# An antibody Fv against an MmcQ/YjbR family protein

The surface this antibody covers is built from loops rich in proline and aromatic residues, lying beside nonpolar side chains on strands and bordered by charged groups. It belongs to an MmcQ/YjbR family DNA-binding protein from Euryhalocaulis.

Target sequence: MTLDEFNAACGALQATDLTHPFGPETFIWKVGGKMFAGGSQPAGQGFAKVSFKVPDDTFEILTQEDGVIPAPYMARAKWIQVATADGMANDAIADYLAFSHKTYAAKLTRAKRAELGLD

Starting Fv: VH: QVQLVQSGGGVVQPGRSLKLSCLASGYDFSESWFNWVKQRPGRGLEWIGRIYPGSGETHYNQDFKDRFTISRDKSKNTLYLQMNSLRPEDTAVYYCARLIFWGGLDWGQGTLVTVSS VL: DIQMTQSPSTLSASVGDRVTITCKASENVYDLLSWYQQKPGKAPKLLIYGDDILHTGVPSRFSGSGSGTDFTLTISSLQPDDFATYYCGQTESPPYTFGQGTKVEVK

Computed backbone of the complex, before any changes:
Amino acid sequence: MTLDEFNAACGALQATDLTHPFGPETFIWKVGGKMFAGGSQPAGQGFAKVSFKVPDDTFEILTQEDGVIPAPYMARAKWIQVATADGMANDAIADYLAFSHKTYAAKLTRAKRAELGLD
Amino acid sequence: QVQLVQSGGGVVQPGRSLKLSCLASGYDFSESWFNWVKQRPGRGLEWIGRIYPGSGETHYNQDFKDRFTISRDKSKNTLYLQMNSLRPEDTAVYYCARLIFWGGLDWGQGTLVTVSS
Amino acid sequence: DIQMTQSPSTLSASVGDRVTITCKASENVYDLLSWYQQKPGKAPKLLIYGDDILHTGVPSRFSGSGSGTDFTLTISSLQPDDFATYYCGQTESPPYTFGQGTKVEVK
């Protein structure tokens, strides 16, 4: 997944904002102010390293795959990082991004979710 | 894994200058914010400023901006804090700290600066 | 500037006690709130970041909660190694700011 593809997938999800709290080269996507995904593209690479929340049981399975690691600094929260170009197919990444988005949107107050048009 | 190793402290007379160093060993030196933080004896933590080594962009706490300058040398993976016109109230431990991905500060060991006659 | 207010300033506790420290931000810091432990003569140690994420090697008796402006650090069962000073800090926007600290000491 390229960085442009990652940003397009995150931006297509409801009530999302792109931010750069950790530097201009790191892309942090939030839903209602909660971080749900992050990406960066290493210099000279044709792909982005992308990180997001997965289901707890899925975390244990996915982190045994080549090119998928526990997300740096987020392993205890069961986030993975797709660290290689072949680590995960784009449609699988998009499905997990939607899961991560739903997980963090559910942590918002009922009033805030209603304001943002979230289910 | 990033390690921050600090040096350059010591005892100096009022009105003199001192340059602190912070060696960062890690993979993202050019892609992280690095910070300087002051802690006076028995006091809390006071942020001095930060630098993004990739661009050299800096931001300062206004209380320090007139006397303190943050810089880096990318070829040495090293951050610097230049402290000018030192006063007795500048006596403190000075920390460099990296802003980690997802927030939080990861701290060096600290450098003691003592300003006295 | 975002002001961070911790309470209490000092807390006396015994091994096995549940300890709760609170931190209030003057403005919304979203989830960019962190907790640090500092022992005399040592650098601050990152415990929790992203308001509730435990840093590597931090025991599970530590937990963070809250969001926005009101945050809590909890130690579920205090251990001898936990007597220290604790700080909250925000990295939402410069200048980065810290609470004044909470000293947890032996009762």
């Amino acid at each position: 997944m390229t960085l442009d593809e990652f940003n397009a997938a995150c931006g297509a999800l409801q009530a999302t904002d792109l931010t750069h709290p950790f530097g201009p080269e790191t892309f942090i996507w939030k839903v209602g102010g909660k971080m749900f995904a992050g990406g960066s593209q290493p210099a000279g690479q044709g792909f982005a390293k992308v990180s997001f929340k997965v289901p707890d049981d899925t975390f244990e399975i996915l982190t045994q795959e080549d090119g998928v690691i526990p997300a740096p600094y987020m392993a205890r929260a069961k986030w993975i990082q797709v660290a290689t170009a072949d680590g995960m197919a784009n449609d699988a990444i998009a499905d997990y991004l939607a899961f991560s988005h739903k997980t963090y949107a559910a942590k918002l107050t009922r009033a805030k979710r209603a304001e943002l048009g979230l289910d | 894994q990033v390690q921050l190793v600090q040096s350059g402290g010591g005892v100096v007379q009022p009105g003199r200058s001192l340059k602190l160093s912070c060696l960062a060993s890690g993979y993202d030196f050019s892609e992280s914010w690095f910070n300087w933080v002051k802690q006076r004896p028995g006091r809390g933590l006071e942020w001095i400023g930060r630098i993004y080594p990739g661009s050299g962009e800096t931001h300062y706490n206004q209380d320090f901006k007139d006397r303190f300058t943050i810089s880096r040398d990318k070829s040495k993976n090293t951050l610097y804090l230049q402290m000018n016109s030192l006063r007795p109230e500048d006596t403190a431990v000075y920390y460099c700290a990296r802003l980690i991905f997802w927030g939080g500060l990861d701290w060096g060991q600290g450098t003691l600066v003592t300003v006295s006659s | 500037d975002i002001q961070m207010t911790q309470s209490p300033s000092t807390l006396s506790a015994s091994v096995g006690d549940r300890v709760t420290i609170t931190c209030k931000a003057s403005e919304n810091v979203y989830d960019l709130l962190s907790w640090y432990q500092q022992k005399p003569g040592k650098a601050p140690k990152l415990l929790i970041y992203g308001d509730d994420i435990l840093h590597t090697g931090v025991p599970s008796r530590f937990s963070g909660s809250g969001s926005g402006t009101d945050f809590t650090l909890t130690i579920s069962s205090l251990q001898p190694d936990d007597f220290a000073t604790y700080y909250c800090g925000q990295t939402e926007s410069p200048p980065y700011t810290f609470g004044q600290g909470t000293k947890v000491e032996v009762k």

Every structure and outcome here is an in silico prediction, not a measurement. The prefixes H: and L: mark the antibody's heavy and light chains, each numbered sequentially, and residues without a prefix belong to the target. Each step mutates the best design so far and is compared with it.

## CDR-H3 and its neighbours

Step 1 is H:S55->N + H:W102->F. The serine has no stable contact, while the tryptophan lies against I28, M35, A37, G38, M74 and W79. Predicted affinity rises, and both mutations are carried forward. The asparagine grazes P24, the phenylalanine keeps M35, M74 and W79, and neighbouring H:F101 lets go of T26. A smaller ring may fit this nonpolar patch more easily, though the pairing leaves the credit unassigned.

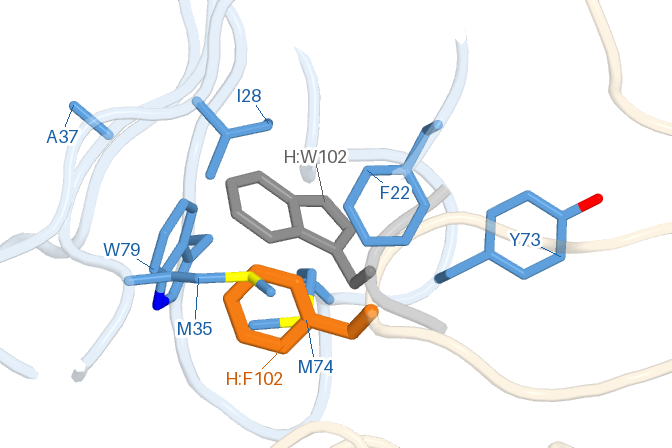
H:W102->F near I28, M35, M74 and W79, with the old side chain gray, the new one orange and target residues blue, as in all the close-ups. Here and below, any dashes link polar atoms that lie close in one sampled model; only those that persist from model to model count as bonds in the text.

Step 2 combines H:F101->Y + L:L54->G. The phenylalanine touches F22, I28, Y73 and M74, and the leucine rests on R76. Predicted affinity holds level, and neither mutation is adopted. The tyrosine keeps F22 and Y73, while the glycine makes a backbone hydrogen bond to R76. Both changes may be tolerated, or their effects may cancel.

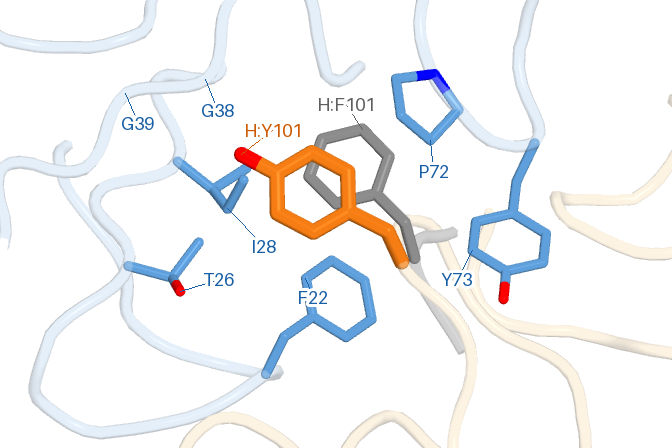
H:F101->Y among F22, T26, I28 and Y73.

In step 3, H:L99->K + H:F102->I replaces the leucine against F22 and the ring against M35, M74 and W79. Predicted affinity falls sharply, and the pair is dropped. The variant cannot be placed reliably on the target. Burying a charge beside F22 and removing a flat aromatic face are both plausible causes.

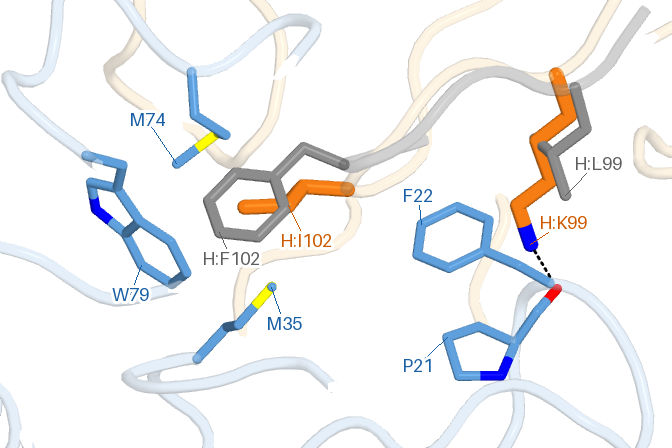
H:L99->K + H:F102->I beside F22, M35, M74 and W79.

Step 4 makes H:E31->R + H:F101->L. The glutamate, in CDR-H1, sits near the like charge of E25, and the phenylalanine still spans F22, I28, Y73 and M74. Predicted affinity rises, making this the best design so far. The arginine lies along E25, forms a salt bridge with it and hydrogen-bonds to the Q41 backbone. H:Y52 also gains a hydrogen bond to E25, and the leucine retains F22 and Y73. Turning repulsion into attraction is a likely benefit, although the leucine may contribute too.

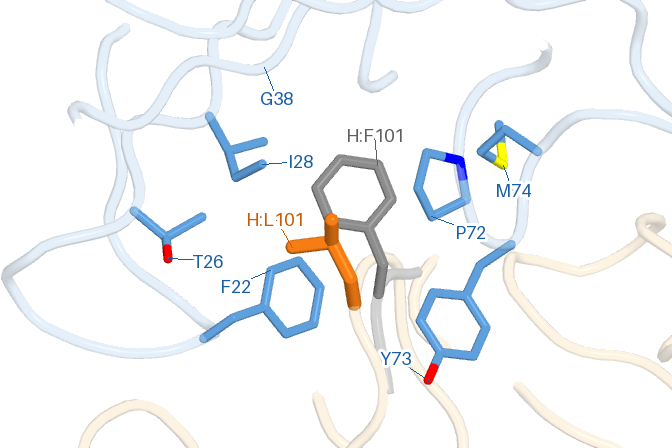
H:F101->L among F22, I28, Y73 and M74.

Step 5, H:L99->F, changes only the leucine that meets F22. The result is a steep fall in predicted affinity, so leucine stays. No dependable binding pose emerges. Phenylalanine is nonpolar too, which suggests that shape matters here: a rigid ring may not fit where a branched chain does.

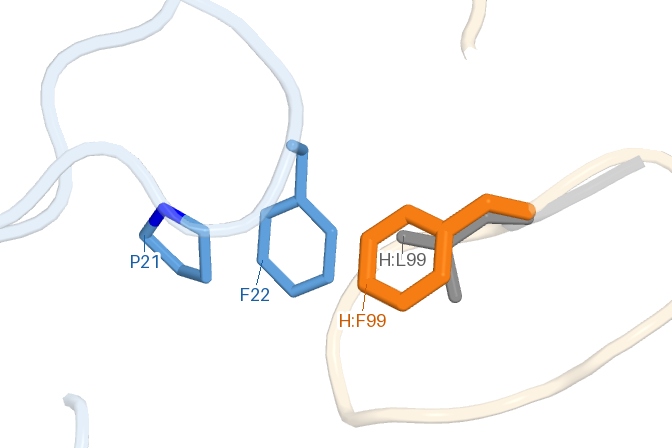
H:L99->F near P21 and F22, with the variant overlaid on the earlier design's pose.

Step 6 introduces H:I100->Y + H:L101->W, where the isoleucine touches Y73 and the leucine touches F22 and Y73. Predicted affinity falls a long way, and both are discarded. The tyrosine stays with Y73, but the tryptophan leaves it, lying against F22, T26, I28 and G38. L:D31 also stops resting on M35. Adjacent bulky rings may crowd the loop and shift the fit.

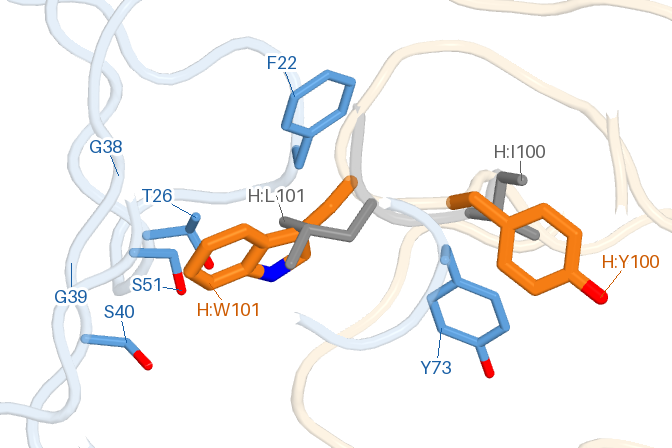
H:I100->Y + H:L101->W near F22, T26, G38 and Y73.

## Around E25, Y73 and M74

Step 7 pairs H:Y52->L + L:Y49->R. The heavy-chain tyrosine covers G23 and P24 and hydrogen-bonds to E25. The light-chain tyrosine, a framework residue, lies against Y73 and hydrogen-bonds to its backbone. Predicted affinity falls markedly, and the tyrosines remain. The arginine preserves both interactions with Y73, whereas the leucine keeps only P24. Salt bridges appear from L:D51 to K34 and L:D52 to K107, and L:I53 reaches A77, but these apparently cannot offset the loss of one or both rings.

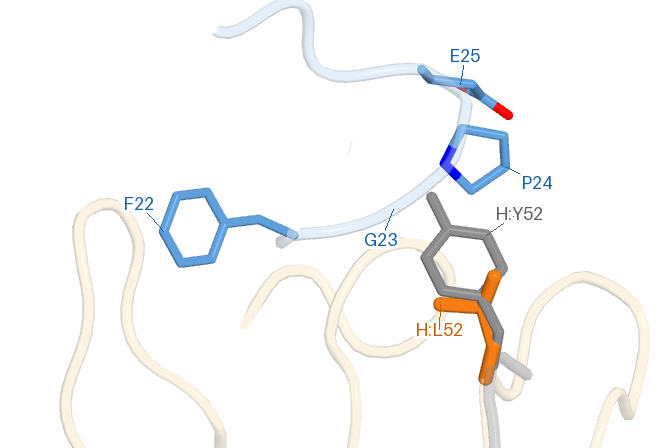
H:Y52->L beside G23, P24 and E25.

Step 8 is H:R31->L + H:L101->Y, altering the arginine bonded to E25 and Q41 and the leucine against F22 and Y73. A large fall in predicted affinity rules the pair out. The new leucine merely brushes F22 and E25. The tyrosine meets F22, T26, I28 and Y73, while L:D31 and L:D51 gain contacts with K34. Since tyrosine at H:101 was part of a neutral pair in step 2, the lost arginine is the likelier cause.

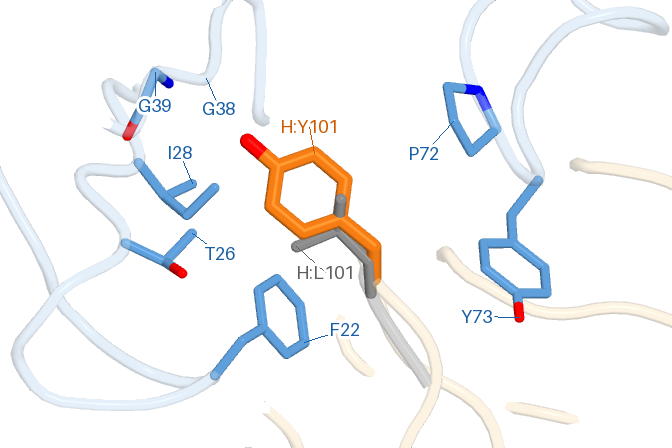
H:L101->Y among F22, T26, I28 and Y73.

Step 9, L:I53->V, shortens a CDR-L2 side chain that touches M74. Predicted affinity rises, and the valine is kept. It still meets M74, and the changes appear elsewhere: L:D31 forms a salt bridge with K30 and leans on K34, while L:D51 pairs with K34. Removing a methyl group may let the light chain settle closer to these lysines.

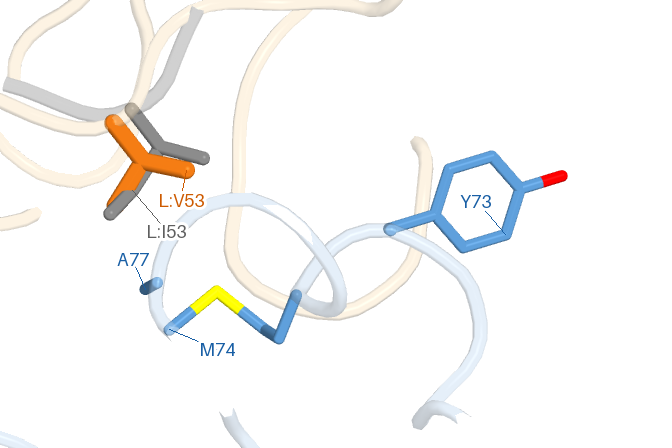
L:I53->V next to Y73, M74 and A77.

In step 10, H:W33->F + H:I100->M changes the tryptophan over F22 and G23 and the isoleucine against Y73. Predicted affinity falls, so the design from step 9 stands. Both replacements touch the same target residues as before, and the contacts do not explain the loss.

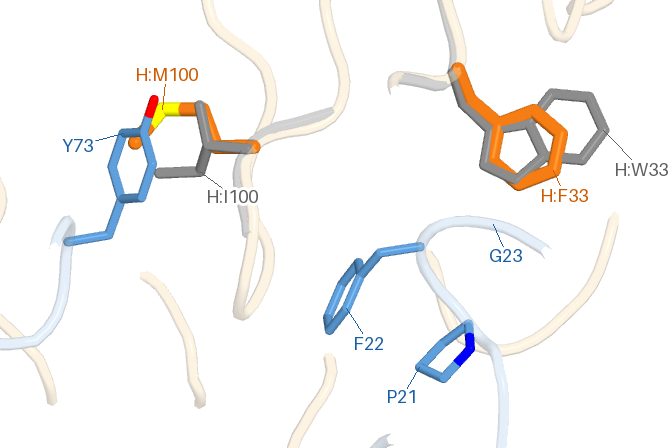
H:W33->F + H:I100->M near F22, G23 and Y73.

## Around P21 and K30

Step 11 makes L:L32->E + L:L54->V. The first leucine, in CDR-L1, touches P21, F22 and M35, and the second rests on R76. With predicted affinity falling, neither mutation is retained. The valine still meets R76. The glutamate keeps P21 and forms a salt bridge with K30, but gives up F22 and M35. Meanwhile L:E92 loses its own bridge to K30, and L:D31 parts from K34. The glutamate seems to sacrifice nonpolar contact merely to replace an existing ion pair.

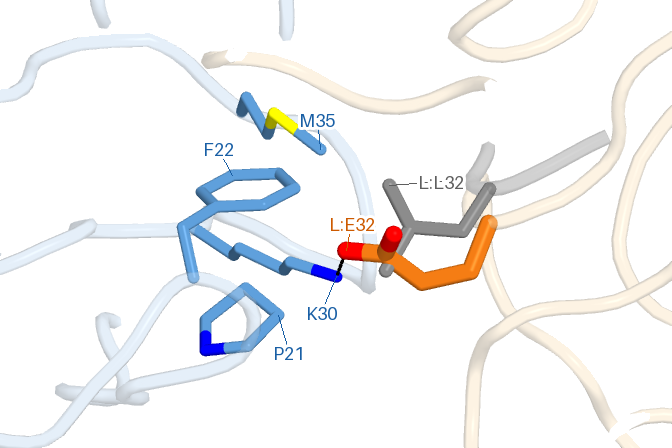
L:L32->E among P21, F22, K30 and M35.

Step 12, H:I100->Q + L:L32->I, returns to the isoleucine against Y73 and the leucine against P21, F22 and M35. Predicted affinity falls, and the pair is set aside. The glutamine still touches Y73, while the new isoleucine holds F22 and M35 but misses P21. Either added polarity beside Y73 or altered branching beside P21 could be responsible.

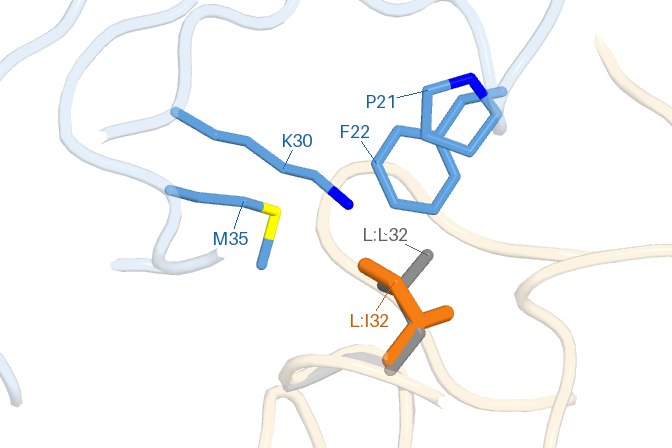
L:L32->I among P21, F22, K30 and M35.

Step 13 combines H:R50->F + L:E92->T. The arginine only skims P21, and the glutamate, in CDR-L3, forms a salt bridge with K30. Predicted affinity falls steeply, and both originals stay. The model finds no convincing arrangement for the complex. Losing the bridge may matter, as may a structural role for the arginine within the antibody.

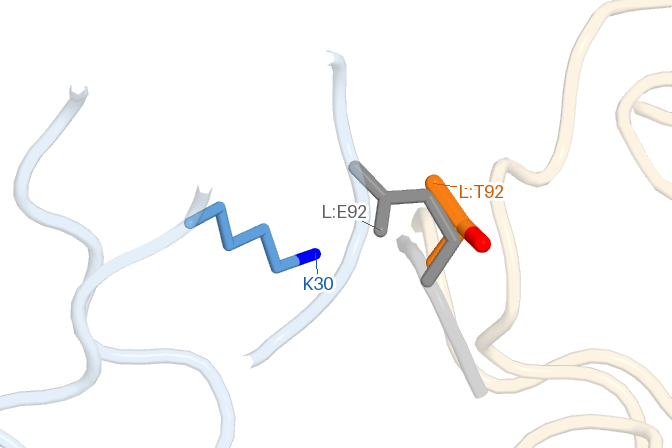
L:E92->T near K30, with the variant overlaid on the earlier design's pose.

Step 14 is H:I100->V + L:Y96->W, changing the isoleucine on Y73 and a tyrosine in faint contact with P21. The fall in predicted affinity is large, and the mutations are dropped. Again the pose is uncertain. Valine may cover Y73 less well, or tryptophan may crowd the junction between the antibody chains.

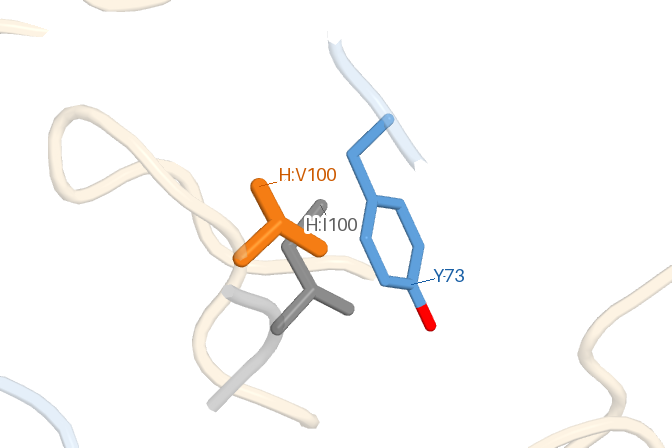
H:I100->V beside Y73.

## The rim at E25, R76 and Y73

Step 15, H:G54->S, adds a side chain at a CDR-H2 position with no lasting target contact. Predicted affinity is essentially unchanged, and glycine is retained. The serine just reaches E25, probably too lightly to matter.

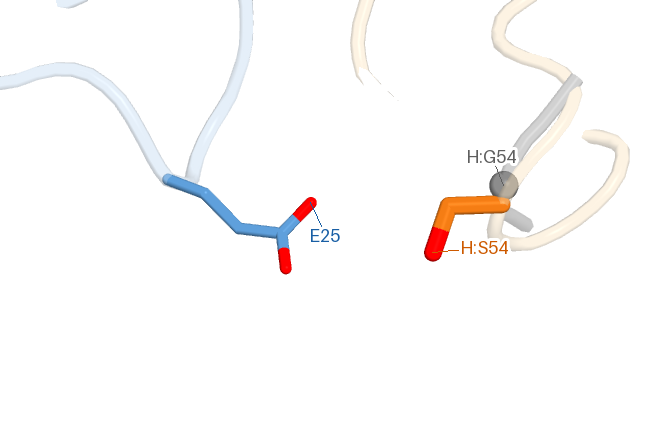
H:G54->S near E25.

Step 16, L:L54->F, replaces the leucine on R76. Predicted affinity falls, so the ring is not adopted. It still touches R76, but L:D31 loses its salt bridge to K30 and its contact with K34. Given that glycine was part of a neutral pair, this position may gain little from a side chain, while a bulky one may displace the light chain.

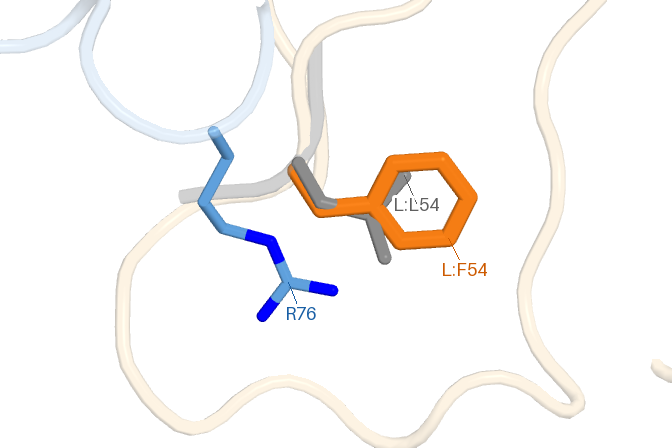
L:L54->F against R76.

Step 17 makes H:S32->H + H:R98->M. The serine has no regular target partner, and the arginine hydrogen-bonds to Y73. Predicted affinity rises, and both mutations are kept. The histidine likewise makes no stable contact, the methionine only grazes Y73, and L:D31 loses touch with K34. These contacts do not account for the gain, which might arise within the antibody's own loops.

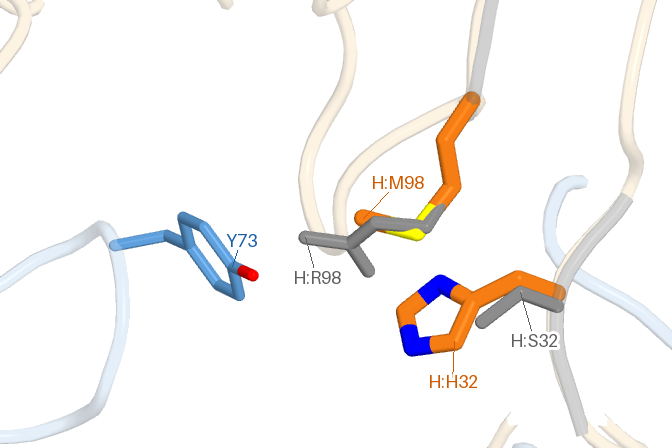
H:S32->H + H:R98->M near Y73.

## The assembled interface

The best design overall comes from step 17 and carries H:E31->R + H:S32->H + H:S55->N + H:R98->M + H:F101->L + H:W102->F + L:I53->V. Its predicted affinity is far above that of the starting Fv, and its interface is modelled with confidence.

Final Fv: VH: QVQLVQSGGGVVQPGRSLKLSCLASGYDFSRHWFNWVKQRPGRGLEWIGRIYPGNGETHYNQDFKDRFTISRDKSKNTLYLQMNSLRPEDTAVYYCAMLILFGGLDWGQGTLVTVSS VL: DIQMTQSPSTLSASVGDRVTITCKASENVYDLLSWYQQKPGKAPKLLIYGDDVLHTGVPSRFSGSGSGTDFTLTISSLQPDDFATYYCGQTESPPYTFGQGTKVEVK

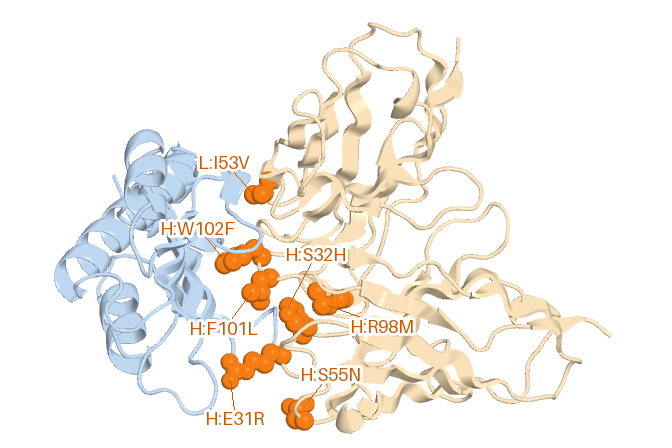
The whole final complex, with the target pale blue, the antibody pale orange and side chains that differ from the start as orange spheres.

## What this surface asks of a binder

The predictions favor a nonpolar centre with side chains of moderate size. H:L99 meets F22, H:I100 meets Y73, H:L101 touches both, and H:F102 covers I28, M35, M74 and W79. Around them, the favored designs keep H:W33 on F22, H:Y52 on G23 and P24, L:Y49 on Y73, and L:L32 against P21, F22 and M35. Valine is preferred to isoleucine at L:53, beside M74.

At the edges, the predictions favor complementary charge: H:R31 facing E25 and L:E92 facing K30. The final model also pairs L:D52 with K107 and holds R76 through the backbones of L:H55 and L:V58, though no step mutates these residues.

The clearest things to avoid are phenylalanine at H:99 and L:54, each tested alone. Paired mutations also argue against charge at H:99 or L:32, adjacent large rings at H:100 and H:101, and replacing H:I100, H:R50 or L:Y96, despite the light contact that the last two make. Throughout, the predictions favor a close fit around F22 and Y73 over simply adding bulk or contacts.